Antibody mutations at the surface of a HigA antidote protein

The target is a HigA-family addiction module antidote protein from Photorhabdus, possibly a single domain of it: MRQAIVSHPGVMVSNMLEDLGVGVRQFAKNIGVTPATVSRFLSGKTALTPALAIQLSAALGSNPAFWMRLQTNYDLR

The starting antibody Fv, numbered sequentially along each chain, is: VH: QVQLVQSGAEVKKPGASVKVSCKASGYTSTVLVLTWVRQAPGQGLEWMGWILFGYGITNYAQRLQGRVTMTTDTSTSTAYMELRSLRSDDTAVYYCARSTFFKKLRPKNEKAPWGQGTLVTVSS VL: DIQMTQSPSSLSASVGDRVTITCRASQSINNNLNWYQQKPGKAPKLLISAASRLASGVPSRFSGSGSGTDFTLTISSLQPDDFATYYCQQNDPDTSTFGQGTKLEIK

Predicted complex (target, then binder):
Amino acid sequence: MRQAIVSHPGVMVSNMLEDLGVGVRQFAKNIGVTPATVSRFLSGKTALTPALAIQLSAALGSNPAFWMRLQTNYDLR
Amino acid sequence: QVQLVQSGAEVKKPGASVKVSCKASGYTSTVLVLTWVRQAPGQGLEWMGWILFGYGITNYAQRLQGRVTMTTDTSTSTAYMELRSLRSDDTAVYYCARSTFFKKLRPKNEKAPWGQGTLVTVSS
Amino acid sequence: DIQMTQSPSSLSASVGDRVTITCRASQSINNNLNWYQQKPGKAPKLLISAASRLASGVPSRFSGSGSGTDFTLTISSLQPDDFATYYCQQNDPDTSTFGQGTKLEIK
């Protein structure tokens, strides 16, 4: 079985927000969650849930299945 | 500014494998999804799949499932596409390209660069 | 798979003409549609993403429209540099398909 260093999905989303110039408070407002919820996710303290996958898809694009694959890949590391 | 430089042309016999490389340079801290597309001589474009650079997440065209493997090496900023059990109808130019499927994201350098292409010829 | 059908397969037009190329998806793809230009011996070049968003460096005479199943690429005033083959692509992360291409020749 090949092992690779796999980043928490929050790292990818943090990079995307940095590219967009969007802060945590603004993003939290856009997706309807608290800044604390966003901060915990971006720092890798909480998982990418199905509910969050739907919100990430709506806010950033792609589809919820793609976002859930990021979390599944991380969980199986 | 991201640039994609591919490995050189290859000539292969049926049944062999080929591994095409795609080196991303000028990369900054953006998310990079690399799509592989091929084009047989005189034909249209055929999507092969994509890989999320550095995360090992892939998605392959159904027609190629089982014969194709895409990987990345973050230490060299290089992606690879390997196609196994080659047939004469795999003769094509193989391209890597930056994906645009994050439709709401507006990256600072919104260009979708393509590699220059790699001709793979499969003949006896 | 979602089939993408382009019309016409080829056309001839004169410099200055308004050119319209259409692309039809076999099912709704919302606005998840790209347009590409390809010249002989070259890699494709992205013209339009998200059905209507003009890519960086692409002349404003190119425009895209449509959503759902029917999409249009328009060149408002054809230039000699526009002689190429054009492809549409539905670009869903689960699967992606290209149209068969439209060859644009100058009379």
């Amino acid at each position: 079985m090949r092992q690779a260093i796999v980043s928490h999905p929050g790292v990818m989303v943090s990079n995307m927000l940095e590219d967009l110039g969007v802060g945590v408070r603004q993003f939290a407002k856009n997706i309807g969650v608290t800044p604390a919820t966003v901060s915990r996710f971006l720092s890798g303290k909480t998982a990418l849930t199905p509910a969050l996958a739907i919100q990430l898809s709506a806010a950033l694009g792609s589809n919820p299945a793609f976002w859930m694959r990021l979390q599944t890949n991380y969980d199986l590391r | 500014q991201v640039q994609l430089v591919q490995s050189g042309a290859e000539v292969k016999k049926p049944g062999a494998s080929v591994k095409v490389s795609c080196k991303a340079s000028g990369y900054t801290s953006t998310v990079l999804v690399l799509t592989w597309v091929r084009q047989a001589p005189g034909q249209g474009l055929e999507w092969m799949g994509w890989i999320l650079f550095g995360y090992g997440i892939t998605n392959y065209a159904q027609r190629l499932q089982g014969r194709v493997t895409m990987t990345t090496d973050t230490s060299t900023s290089t992606a690879y596409m390997e196609l196994r059990s080659l047939r004469s109808d795999d003769t094509a130019v193989y391209y890597c390209a930056r994906s645009t499927f994050f439709k709401k994201l507006r990256p600072k350098n919104e260009k979708a660069p393509w590699g220059q292409g790699t001709l793979v010829t499969v003949s006896s | 798979d979602i089939q993408m059908t382009q019309s016409p397969s080829s056309l001839s037009a004169s410099v200055g003409d308004r050119v319209t190329i259409t692309c039809r998806a076999s099912q709704s793809i919302n606005n998840n549609l790209n347009w590409y230009q390809q010249k002989p011996g070259k890699a494709p070049k992205l013209l339009i993403s998200a059905a209507s968003r003009l890519a960086s460096g692409v002349p404003s005479r190119f425009s895209g429209s449509g959503s759902g199943t029917d999409f249009t690429l328009t060149i408002s005033s054809l230039q000699p540099d526009d002689f190429a083959t054009y492809y549409c692509q539905q670009n869903d992360p689960d699967t992606s398909t290209f149209g068969q291409g439209t060859k644009l020749e100058i009379k």

Every structure and binding outcome here is a prediction, with no experimental measurement behind it.

Heavy-chain Leu105, in CDR-H3, packs against target Met16 and Leu20, and light-chain Pro93, in CDR-L3, against target Ser62. What happens with phenylalanine in place of Leu105 and leucine in place of Pro93?

Prediction: The design ranks about level with the start, which remains the current lead. Phe105 keeps only the Leu20 contact, and Leu93 just grazes target Asn63. The extra hydrophobic bulk apparently finds nothing more to grip.

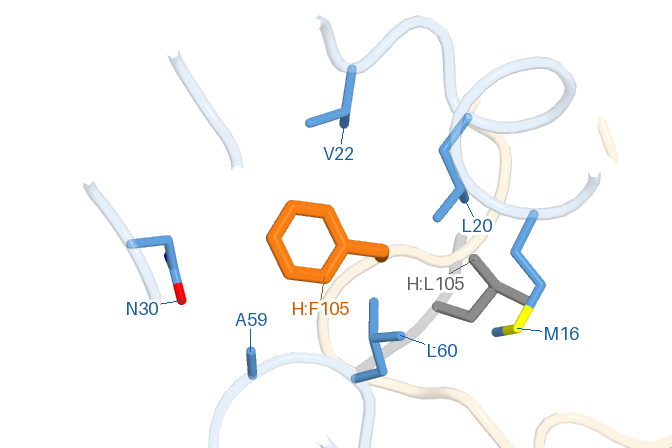
Phenylalanine in place of heavy-chain Leu105 near target Met16 and Leu20, with the old side chain gray, the new one orange and target residues blue. Dashes in these pictures mark polar contacts in a single prediction; only those that persist from model to model count as bonds in the text.

Heavy-chain Phe102, also in CDR-H3, sits among target Met12, Met16, Ser62, Phe66 and Trp67. What does lysine in place of Phe102 do?

Prediction: The design is predicted to bind more weakly and has no reliable pose. These surroundings are largely nonpolar, so losing the ring and burying a charge are both likely to be costly.

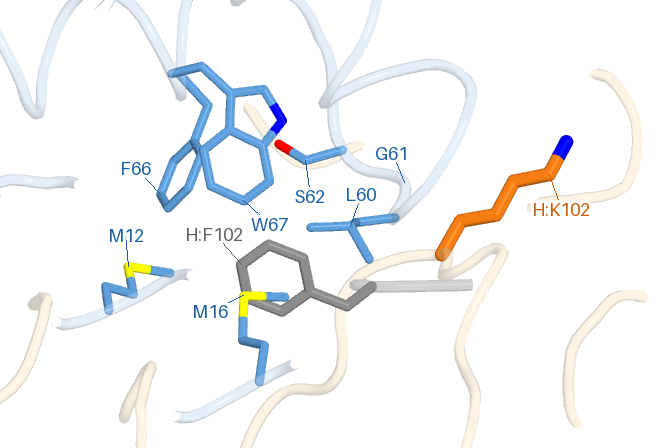
Lysine in place of heavy-chain Phe102, laid onto the earlier pose, with target Met12, Met16, Phe66 and Trp67.

Heavy-chain Tyr55, in CDR-H2, lies against target Ser7 and Met12 and makes a backbone hydrogen bond to Asn73. Light-chain Asp94 only brushes target Asn63. How does a design fare with methionine in place of Tyr55 and asparagine in place of Asp94?

Prediction: It ranks lower, and its placement on the target is uncertain. The missing ring or the missing charge could be responsible.

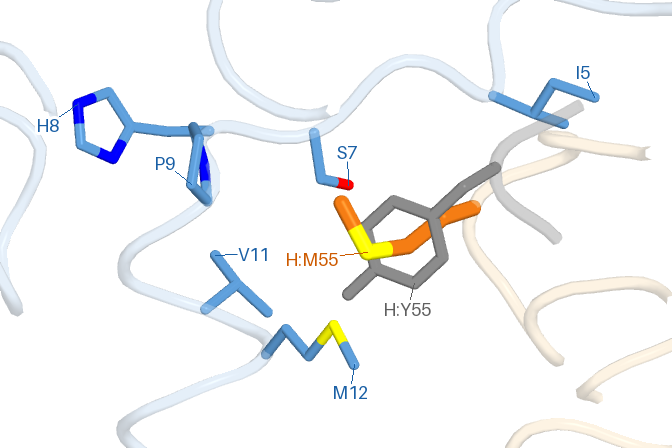
Methionine in place of heavy-chain Tyr55, with target Ile5, Ser7 and Met12.

Heavy-chain Thr30, in CDR-H1, rests on target Asp19. What follows from histidine in place of Thr30, together with glutamine in place of light-chain Pro93, the residue against target Ser62?

Prediction: There is no clear change, and the start stays in the lead. His30 packs against target Asn15, Glu18 and Asp19 and hydrogen-bonds to Asp19. Gln93 skims target Asn63, while light-chain Asp94 gains a salt bridge to target Arg69. New polar contacts may do little more than repay the cost of displacing water.

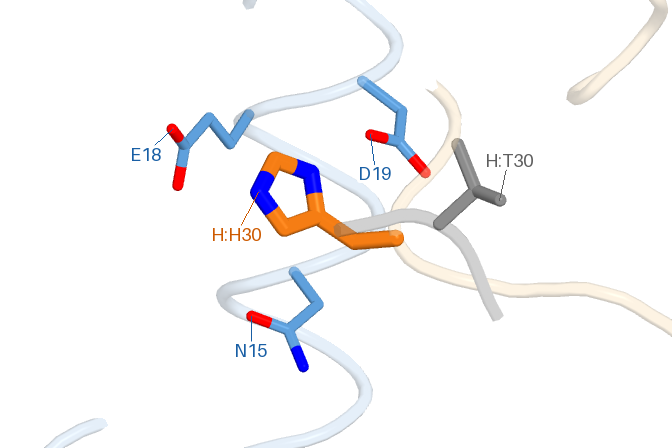
Histidine in place of heavy-chain Thr30, with target Asn15, Glu18 and Asp19.

Heavy-chain Phe101 touches target Phe66, and heavy-chain Leu105 covers target Met16 and Leu20. What about tryptophan in place of Phe101 and methionine in place of Leu105?

Prediction: The pair is predicted to bind more tightly and becomes the current lead. Trp101 keeps Phe66, adds packing against target Ser62 and forms a backbone-to-backbone hydrogen bond with it. Met105 lies against Leu20. The larger ring may seat the loop better, though the gain cannot be assigned to either mutation alone.

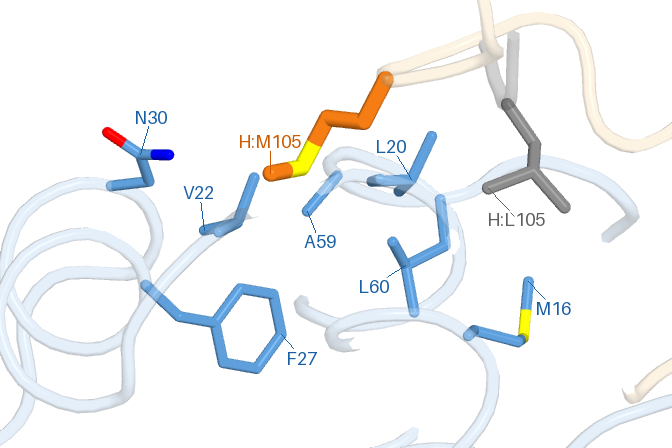
Methionine in place of heavy-chain Leu105, with target Met16, Leu20 and Val22.

In this lead, heavy-chain Phe102 still fills its nonpolar pocket, and light-chain Asp94 hydrogen-bonds to target Asn63. What comes of isoleucine in place of Phe102 and asparagine in place of Asp94?

Prediction: The result is a large predicted loss, with no dependable pose. Isoleucine is hydrophobic but lacks a broad, flat face, so shape may matter here. The Asp94 mutation could also contribute.

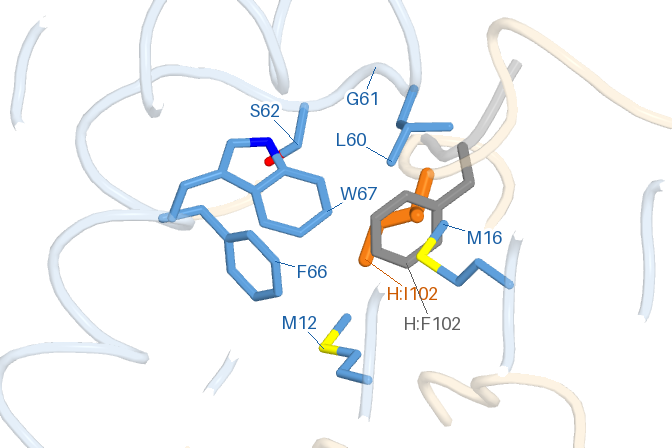
Isoleucine in place of heavy-chain Phe102, with target Met12, Met16, Phe66 and Trp67.

Heavy-chain Gly54, in CDR-H2, makes glancing contact with target Ile5. Suppose we put arginine in place of Gly54 and threonine in place of light-chain Asp94, the partner of target Asn63. How does the design rank?

Prediction: It ranks far lower, and its pose is unresolved. Arginine may strain a loop that relies on glycine's flexibility, and threonine may not preserve the hydrogen bond.

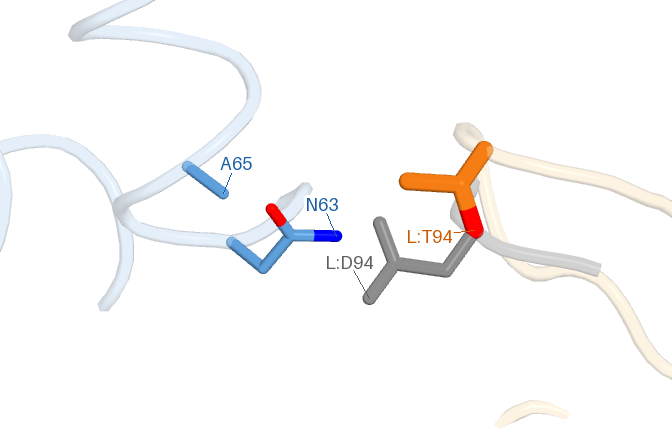
Threonine in place of light-chain Asp94, with target Asn63 and Ala65.

Heavy-chain Lys103 just reaches target Leu60, while light-chain Ala55, in CDR-L2, has no lasting target contact. What is the effect of proline in place of Lys103 and glutamine in place of Ala55?

Prediction: Together they are predicted to stabilize the complex, and both pass into the new lead. Pro103 packs against target Met16, and heavy-chain Tyr55 picks up packing on target Met12. Gln55 still makes no consistent contact. Proline may hold CDR-H3 in a useful shape, but it is not tested alone.

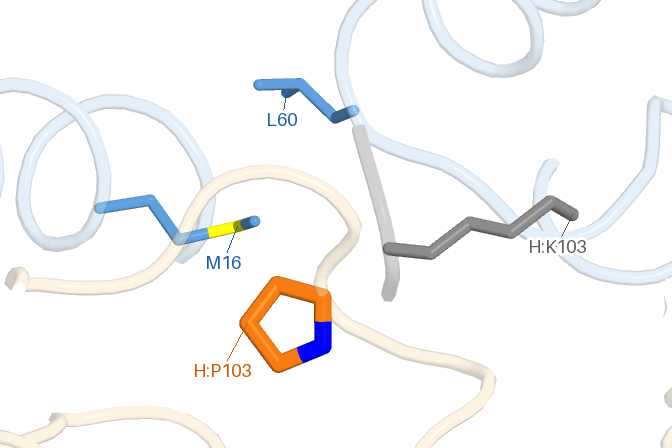
Proline in place of heavy-chain Lys103, with target Met16 and Leu60 and the old binder laid onto the new pose.

Heavy-chain Phe102 now touches target Gly61 as well as Met12, Met16, Ser62, Phe66 and Trp67. What does tyrosine in place of Phe102 do?

Prediction: The design is a much poorer predicted binder and cannot be placed with confidence. The only addition is a hydroxyl group, which suggests that the pocket lacks either room for it or a hydrogen-bond partner.

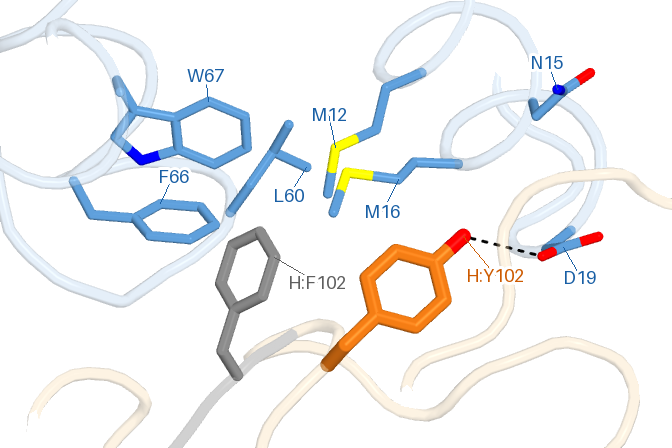
Tyrosine in place of heavy-chain Phe102, with target Met12, Met16, Phe66 and Trp67.

Heavy-chain Ile57, in CDR-H2, lies along target Arg69, Leu70 and Asn73. What if we combine valine in place of Ile57 with arginine in place of the pocket residue, heavy-chain Phe102?

Prediction: The design is predicted to bind far more weakly, without a trustworthy pose. Given the lysine result, a charge in the pocket is the likelier cause. The effect of the shorter valine remains unknown.

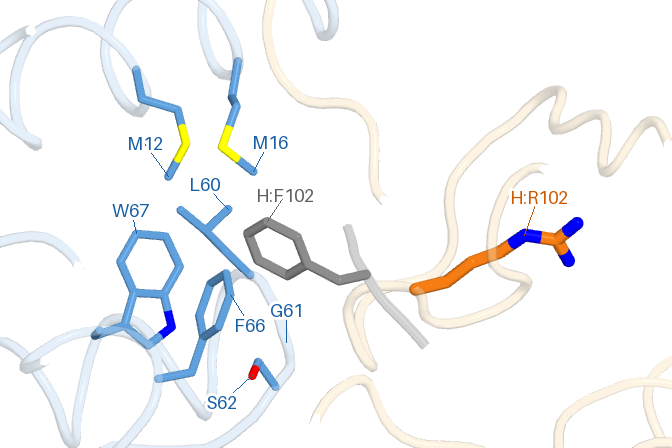
Arginine in place of heavy-chain Phe102, laid onto the earlier pose, with target Met12, Met16, Phe66 and Trp67.

Heavy-chain Lys104 hydrogen-bonds to the backbone of target Ala58, shares a backbone-to-backbone bond with Leu60 and packs against Leu60 and Gly61. What happens with threonine in place of Lys104?

Prediction: This is a predicted loss. Thr104 holds no steady contact, and heavy-chain Thr30 loses its packing on target Asn15. Threonine is probably too short to reach the backbone carbonyls near the end of this target helix, which suit lysine's positive tip.

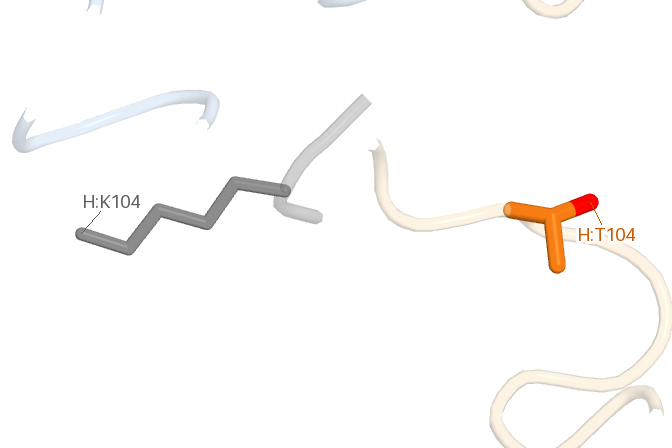
Threonine in place of heavy-chain Lys104, with the old binder laid onto the new pose and no target residue close enough to draw.

Light-chain Asn91, in CDR-L3, makes no regular contact with the target. What should we expect from aspartate in place of Asn91?

Prediction: The design is predicted to bind far more tightly and takes over as the current lead. Asp91 makes no regular contact either, so the contacts do not explain the gain. An effect on loop conformation or overall charge is possible.

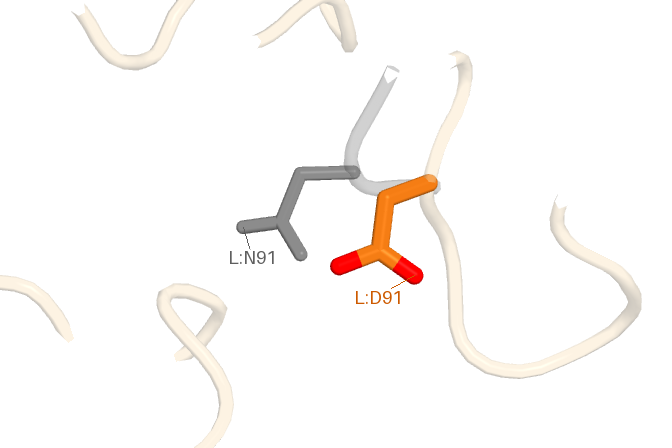
Aspartate in place of light-chain Asn91, with no target residue close enough to draw.

Heavy-chain Asn59 lightly touches target Arg69, and heavy-chain Pro103 now only grazes target Leu60. How does the design fare with leucine in place of each?

Prediction: It ranks lower. Leu59 gets no better hold on Arg69, and Leu103 has no stable contact. Heavy-chain Met105 shifts from target Met16 and Asp19 to Ala59 and Leu60. That would fit a loop rearranging without its proline, although Leu59 may share the blame.

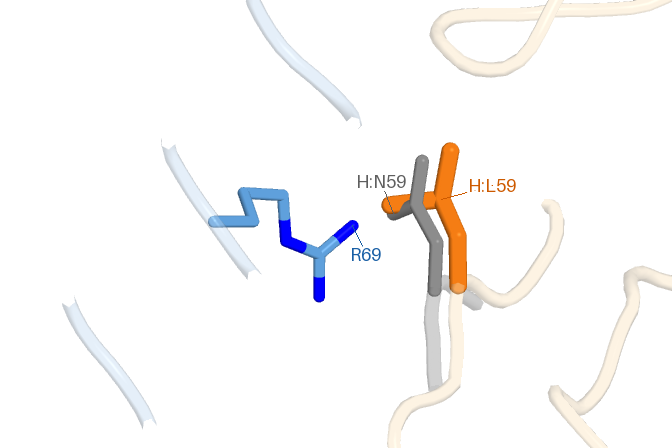
Leucine in place of heavy-chain Asn59, with target Arg69.

Light-chain Pro93 now packs against target Ser62, Asn63 and Phe66, and light-chain Asp94 hydrogen-bonds to Asn63. What do phenylalanine in place of Pro93 and asparagine in place of Asp94 bring?

Prediction: They are predicted to destabilize the complex. Phe93 keeps Ser62 and Asn63 but loses Phe66, and Asn94 gives up the hydrogen bond, merely brushing target Arg69. Light-chain Asp92 gains a backbone hydrogen bond to Asn63, which apparently does not compensate.

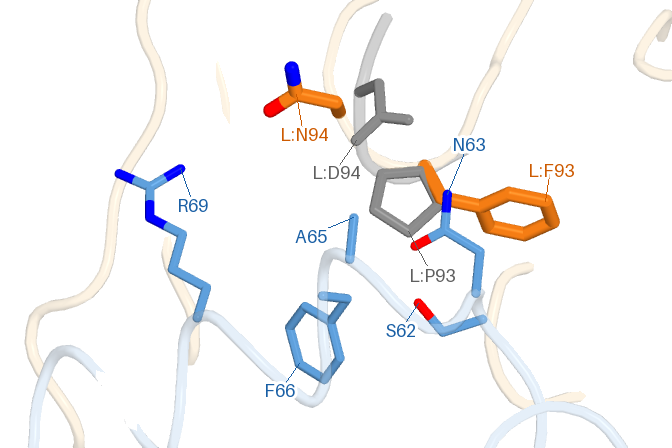
Phenylalanine in place of light-chain Pro93 and asparagine in place of Asp94, with target Ser62, Asn63, Phe66 and Arg69.

Heavy-chain Gly54 still sits at the fringe of target Ile5. What does lysine in place of Gly54 do on its own?

Prediction: The design is a poorer predicted binder. Lys54 finds no steady partner. Heavy-chain Trp50 gains packing on target Arg69, but heavy-chain Thr58 loses its backbone hydrogen bond to that residue. As with arginine, a long, positive side chain may disturb CDR-H2.

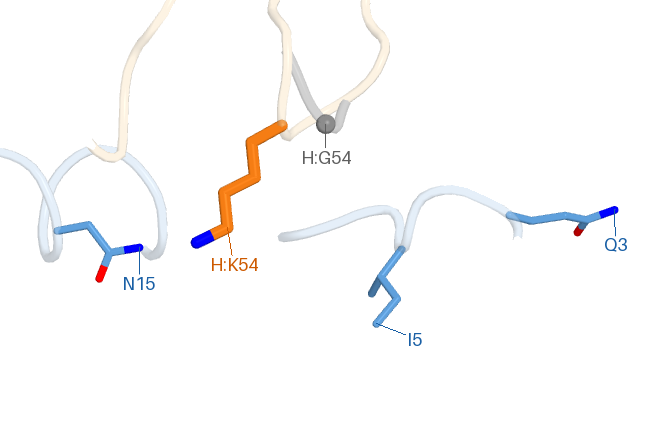
Lysine in place of heavy-chain Gly54, with target Gln3, Ile5 and Asn15.

The best design overall carries heavy-chain Trp101, Pro103 and Met105 with light-chain Gln55 and Asp91. It ranks far above the start and has a confidently predicted interface: VH: QVQLVQSGAEVKKPGASVKVSCKASGYTSTVLVLTWVRQAPGQGLEWMGWILFGYGITNYAQRLQGRVTMTTDTSTSTAYMELRSLRSDDTAVYYCARSTWFPKMRPKNEKAPWGQGTLVTVSS VL: DIQMTQSPSSLSASVGDRVTITCRASQSINNNLNWYQQKPGKAPKLLISAASRLQSGVPSRFSGSGSGTDFTLTISSLQPDDFATYYCQQDDPDTSTFGQGTKLEIK

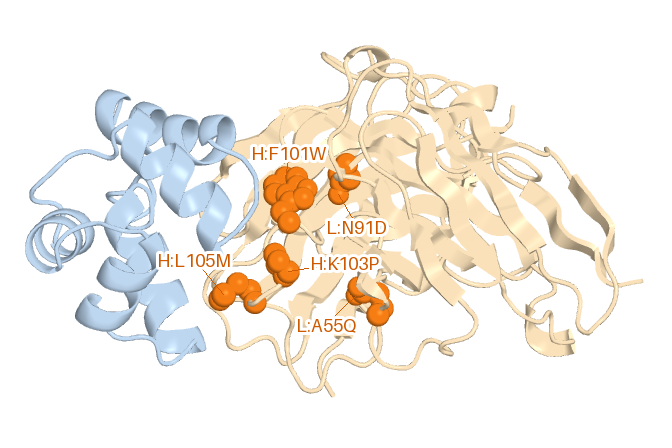
The whole final complex, with the target pale blue, the binder pale orange and side chains that differ from the start as orange spheres.

What, then, does this target want? The predictions favor nonpolar cover for its helical face around Met12, Met16, Phe66 and Trp67. Heavy-chain Phe102 is central, and even tyrosine ranks far lower there. Around it, the favored heavy chain puts the rings of Trp50 and Trp101 on target Phe66, Val31, Leu52 and Tyr55 on target Met12, Met105 on target Met16 and Leu20, and Ile57 along target Arg69 and Leu70.

At the rim, the predictions favor heavy-chain Lys104 reaching the target backbone, heavy-chain Ser29 and Thr58 bonding to target Asp19 and Arg69, and light-chain Pro93 and Asp94 beside target Asn63. Every design replacing Asp94 ranks lower, though always with another mutation present. Heavy-chain Pro103 and light-chain Asp91 are worth keeping despite little direct contact. The predictions disfavor charge or a hydroxyl at heavy-chain position 102, a short side chain at 104 and a long, positive one at 54.